User: The target is bacterial 2-amino-4-hydroxy-6-hydroxymethyldihydropteridine pyrophosphokinase.

Target sequence: MVICYLGLGSNLGNRRRNIKLAVKKIDTLKATRIIEKSKMFDFPSVGGPAGQRNYLNAALKIQTRLSASNLLKKLKKLEDELGRVKSVRFGPRVIDLDILLYGDKSIKTKDLTIPHSRLFCRDFVIKPLKEVL

Starting binder: SKIVEEFRKEFIDNQLKKIKLKYKGKLSEKVFEKFAKYTRKFFEEVPKEIRKKKLKEKEVKRLIKSISKWANLALENALKEELQ

Folding the sequences together gives this model.
């Protein structure tokens, strides 16, 4: 079992419900259990058009036997399943799921950098992450 | 406590200095400080967060070791991306 830390974000639709549903779905992943959840924090979006909604951000501490690559695949599938909108365009995601940390490992692949390189550069990452350390 | 303060000093004074030297001549000091300043800010808050959890000494040592490793790796990942 490996301790992992995940970042969650939503800026579309019912943001609180989106995060709650993502948390529930993550808890159903094979060989995976949620240990601790942060509060949800409201942050302004950086850049983009006027009227863009604030992000709601949270962090999870999980325990898993999934590899980092398999965990990423499952999280990306959950993003797609939860991020569907009726519009036909690729719009903003209903949910963003990131692997911030995977044990004490350093992982660098084409699709995955762990620890996340911006881990300490973003208040929307740090503030919820501190709660589940 | 003494363990948390020693950890903060070791990271700020020693580990950041080692990383800075590793990238000397590859990245400007301005680029290094851009990322290191966020890491320092986080480590100023670590003692407060650890006290809130009221962990046993063994658990504090384990958490500190992990946080130090994460911070070093995250900073290096950021600096390596700047070299690309």
């Amino acid at each position: 079992m490996v301790i992992c830390y995940l970042g969650l974000g939503s800026n579309l639709g019912n943001r609180r419900r989106n995060i709650k549903l993502a948390v529930k779905k993550i808890d159903t992943l094979k060989a995976t259990r949620i240990i601790e959840k942060s509060k949800m924090f409201d942050f302004p979006s950086v850049g983009g058009p006027a009227g863009q909604r604030n992000y709601l951000n949270a962090a999870l501490k999980i325990q898993t036997r999934l590899s980092a690559s398999n965990l990423l695949k499952k999280l990306k599938k959950l993003e797609d399943e939860l991020g569907r909108v009726k519009s036909v365009r690729f719009g903003p995601r209903v949910i963003d799921l990131d692997i911030l940390l995977y044990g004490d490992k350093s992982i660098k692949t084409k699709d995955l950098t762990i620890p996340h390189s911006r881990l300490f550069c973003r208040d929307f990452v740090i503030k919820p992450l501190k709660e589940v350390l | 406590s003494k363990i948390v303060e020693e950890f903060r000093k070791e990271f700020i004074d020693n580990q950041l200095k080692k990383i800075k030297l590793k990238y000397k001549g590859k990245l400007s000091e301005k680029v290094f400080e851009k990322f290191a300043k966020y890491t320092r800010k986080f480590f100023e808050e670590v003692p407060k967060e650890i006290r809130k959890k009221k962990l046993k000494e063994k658990e504090v040592k384990r958490l500190i070791k992990s946080i130090s490793k994460w911070a070093n790796l995250a900073l290096e990942n950021a600096l390596k991306e700047e070299l690309q």

All structures and outcomes here come from computation, not measurement.

Should the binder mutations L to I at position 73 and E to Q at position 81 be avoided?

Advisor: As a pair, yes: predicted binding drops. In helix 3, residue 73 still rests against target S106 and P115, and residue 81 still hydrogen-bonds to target S117, so the contacts don't explain the loss. The starting binder remains the reference.

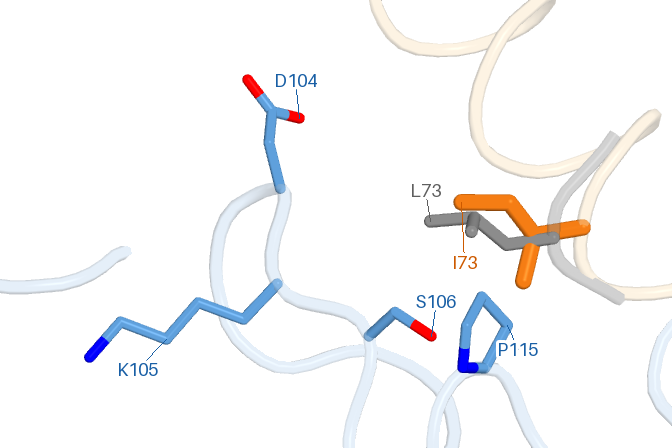
L to I at position 73 near target S106 and P115, with the old side chain gray, the new one orange and target residues blue. Throughout, dashed lines are the polar contacts of just the one model drawn; the description keeps to bonds found in a majority of the models.

User: Are Y to F at position 38 and K to R at position 53 favourable?

Advisor: They are predicted to be neutral and are not kept. In helix 2, F38 meets target F120 and C121 as tyrosine does. R53 keeps the salt bridge to target E36 and adds a backbone hydrogen bond to target E131, but nears the target's positive K61.

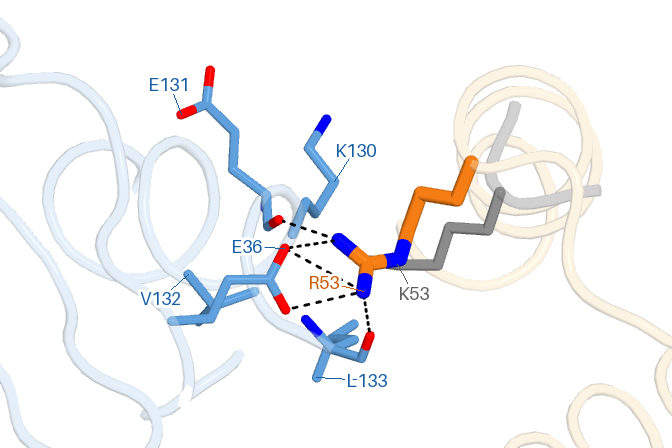
K to R at position 53, with target E36, E131 and L133.

User: Is complex formation favoured by F to Y at position 42 with E to R at position 49?

Advisor: It is strongly disfavoured, with no reliable complex predicted. In the reference, these helix 2 residues both touch target K130, and F42 also meets target F120, I126 and L133. A hydroxyl may suit that greasy patch poorly, or arginine may repel the lysine.

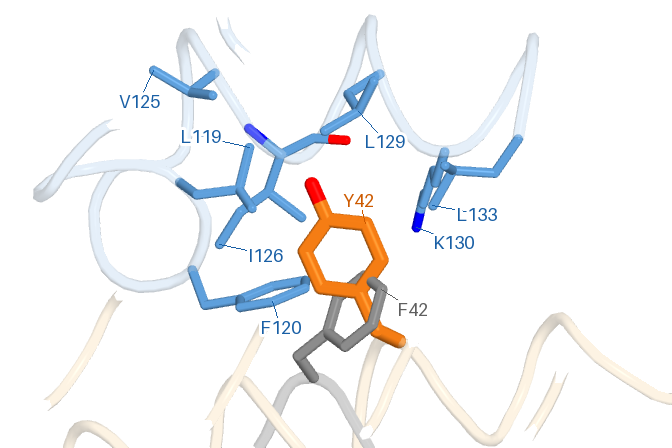
F to Y at position 42, with target F120, I126, K130 and L133.

User: Should I avoid K to L at position 53 with E to K at position 81?

Advisor: Yes, predicted binding falls sharply, leaving the placement uncertain. Leucine cannot reproduce K53's salt bridge to target E36, and lysine reverses the charge beside target S117. Either could matter.

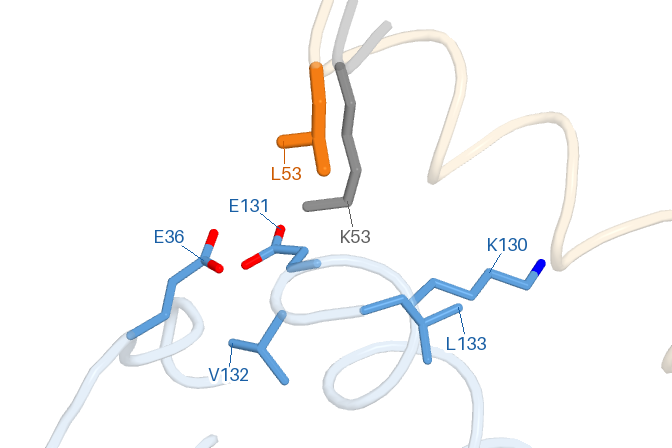
K to L at position 53, overlaid on the reference pose near target E36 and L133.

User: Do I to T at position 67 and N to L at position 77 help?

Advisor: No, they are predicted to be very unfavourable, with no dependable binding mode. In helix 3, I67 only grazes target L133, while N77 hydrogen-bonds to the backbone of target P115. Leucine's side chain cannot do that, though threonine might also weaken the helix.

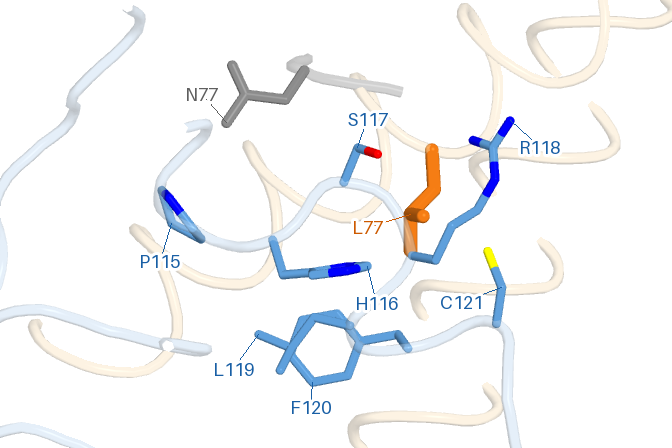
N to L at position 77, overlaid on the reference pose near target P115 and S117.

User: How does Q to E at position 84 affect complex formation?

Advisor: It is predicted to be about unaffected, so the reference stands. Neither residue makes lasting target contact from the binder's tail.

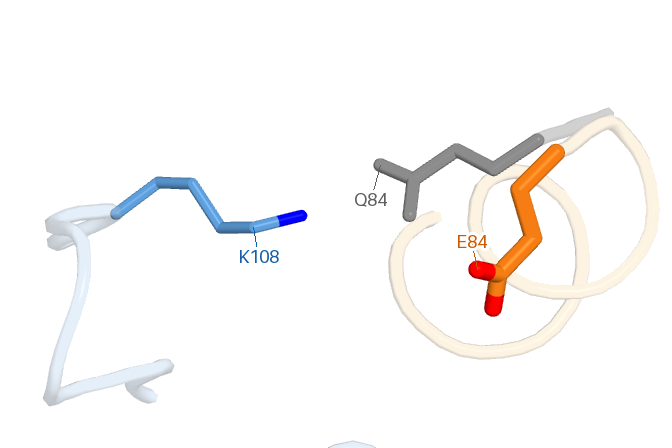
Q to E at position 84, with target K108.

User: Should K to H at position 53 with S to N at position 66 be avoided?

Advisor: Yes, predicted binding drops steeply, and no trustworthy arrangement emerges. Shorter, mostly uncharged histidine probably cannot replace the salt bridge to target E36. In helix 3, asparagine could also disturb S66's hydrogen bond to target D104.

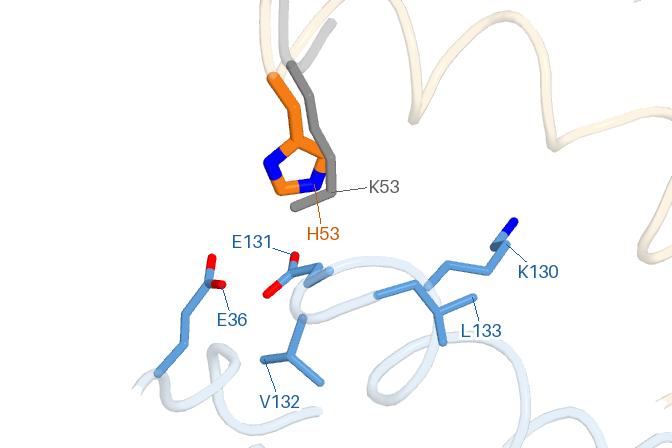
K to H at position 53, with target E36 and L133.

User: Is E to G at position 82 favourable?

Advisor: It is neutral in the prediction and is not kept. The end of helix 3 loses its salt bridge to target R118, and some helix 2 contacts shift, so that bridge seems dispensable.

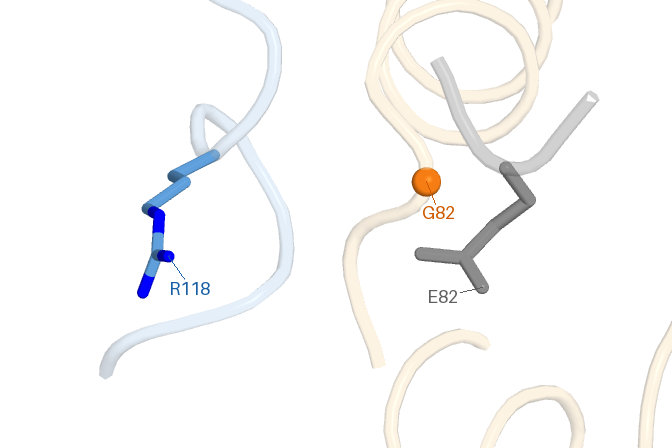
E to G at position 82, with target R118.

User: Does A to S at position 78 favour or disfavour the complex?

Advisor: Neither, by prediction, so alanine stays. It sits against target S117 from helix 3, while the similarly small serine just brushes target S117, R118 and C121.

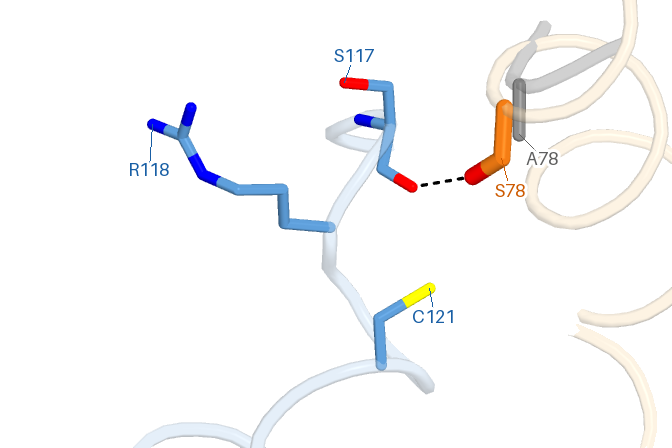
A to S at position 78, with target S117, R118 and C121.

User: Should E to F at position 49 be avoided?

Advisor: No, it boosts predicted binding, and this variant becomes the reference. Glutamate touches target K130, whereas phenylalanine also reaches target L133. The added nonpolar contact plausibly outweighs two lost salt bridges, binder K53 to target E36 and binder E82 to target R118.

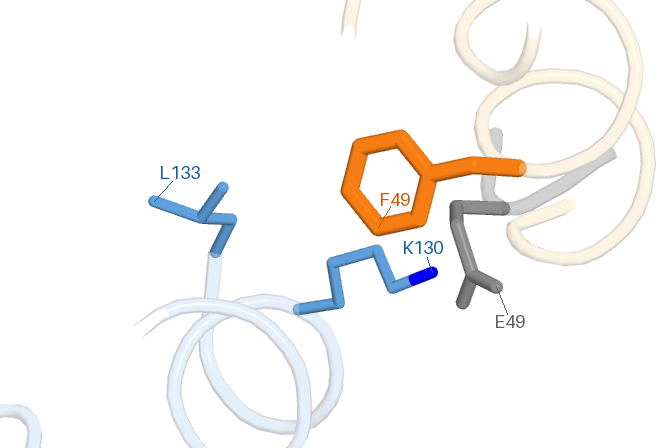
E to F at position 49, with target K130 and L133.

User: Is S to P at position 66 a favourable change?

Advisor: No, it is predicted to be highly unfavourable. Target D104 loses hydrogen bonds from both binder S66 and W70. Proline lacks serine's hydroxyl and may distort helix 3.

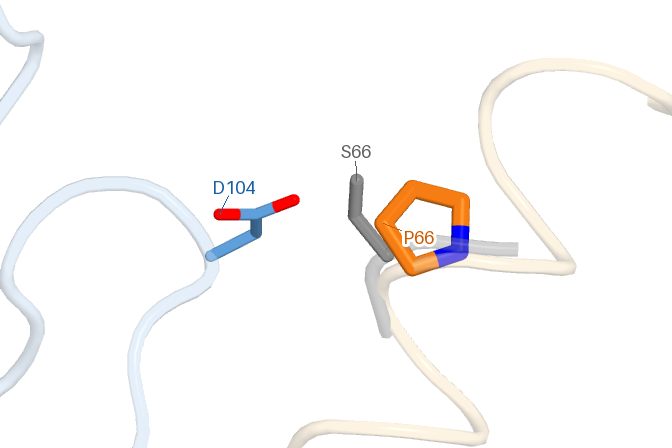
S to P at position 66, with target D104.

User: Is complex formation favoured by T to V at position 39 with K to R at position 53?

Advisor: It is predicted to be favoured, and both mutations join the reference. In helix 2, nonpolar valine settles against target F120, which threonine only skims. R53 restores the salt bridge to target E36 and adds contacts with target E131 and V132, despite nearby target K61. Neither mutation is tested alone, so the credit cannot be divided.

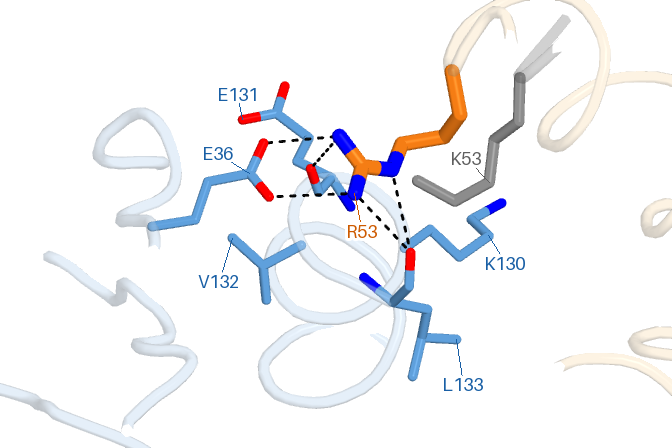
K to R at position 53, with target E36, E131, V132 and L133.

User: Should I avoid Y to K at position 38 with A to K at position 78?

Advisor: Yes, predicted binding drops greatly. Residue 38 trades contact with target C121 for target F120. K78 swaps target S117 for C121 and brings positive charge close to target R118, probably causing repulsion.

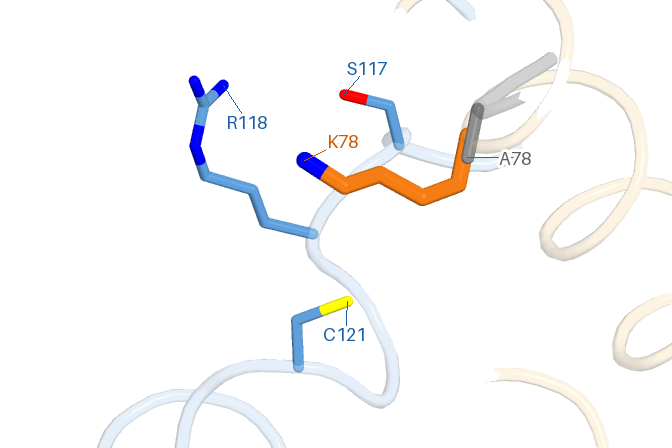
A to K at position 78, with target S117, R118 and C121.

User: Is Y to K at position 38 favourable alone?

Advisor: No, it is predicted to be unfavourable, though less so than the pair, suggesting K78 adds harm. K38 touches target F120 and C121, but an aromatic ring probably suits that nonpolar surface better.

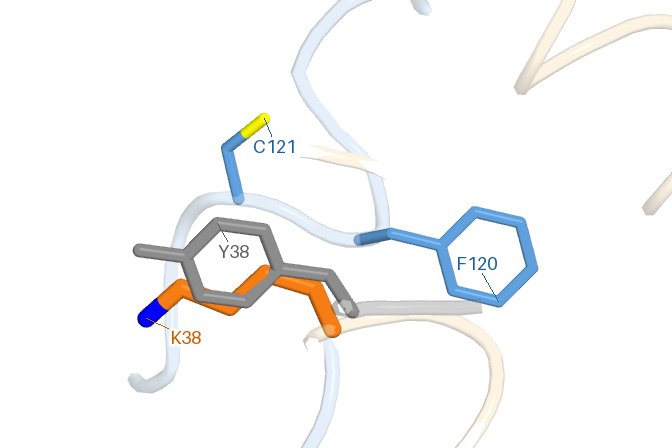
Y to K at position 38, with target F120 and C121.

User: Does F to N at position 35 favour complex formation?

Advisor: It is predicted to disfavour it. From helix 2, F35 lies against target R118, which asparagine hardly reaches. The broad ring likely makes a better partner for arginine.

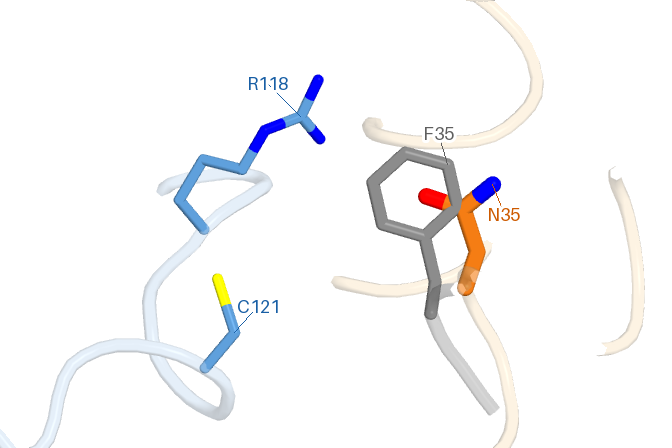
F to N at position 35, with target R118 and C121.

User: Should L to K at position 73 be avoided?

Advisor: Not necessarily; it is predicted to be neutral, and leucine stays. Lysine keeps the contacts with target S106 and P115, perhaps through its long hydrocarbon stem.

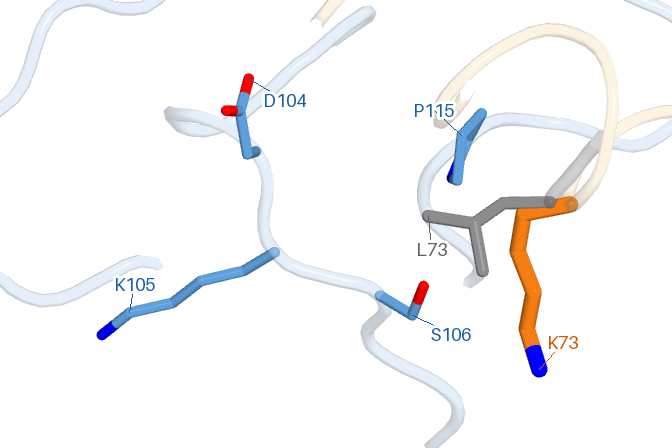
L to K at position 73, with target S106 and P115.

User: Which design is best overall, and what does this target want?

Advisor: The best carries T to V at position 39, E to F at position 49 and K to R at position 53. Its interface is confidently modelled, and its predicted binding is far better than the starting binder's.

Final binder: SKIVEEFRKEFIDNQLKKIKLKYKGKLSEKVFEKFAKYVRKFFEEVPKFIRKRKLKEKEVKRLIKSISKWANLALENALKEELQ

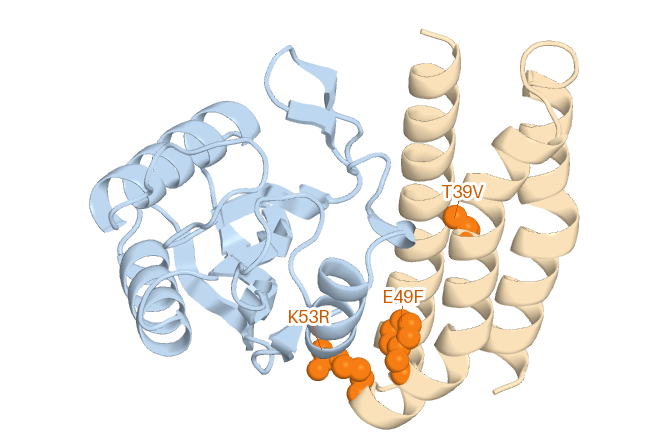
The final complex, with the target pale blue, the binder pale orange and the mutated side chains as orange spheres.

On binder helix 2, the predictions favour aromatic rings at 35 and 38 against target R118 and C121, and nonpolar V39, F42 and F49 over target F120, I126, K130 and L133. Position 53 appears to need a long, positive side chain for target E36, though it is only varied alongside other mutations.

On helix 3, they favour keeping the hydrogen bonds from binder S66 and W70 to target D104, and probably from N77 and E81 to target P115 and S117. Binder position 78 seems best kept small, while 73 tolerates lysine, 82 glycine and 84 glutamate.

They argue against proline at 66, asparagine at 35, lysine at 38 and probably lysine at 78, beside target R118.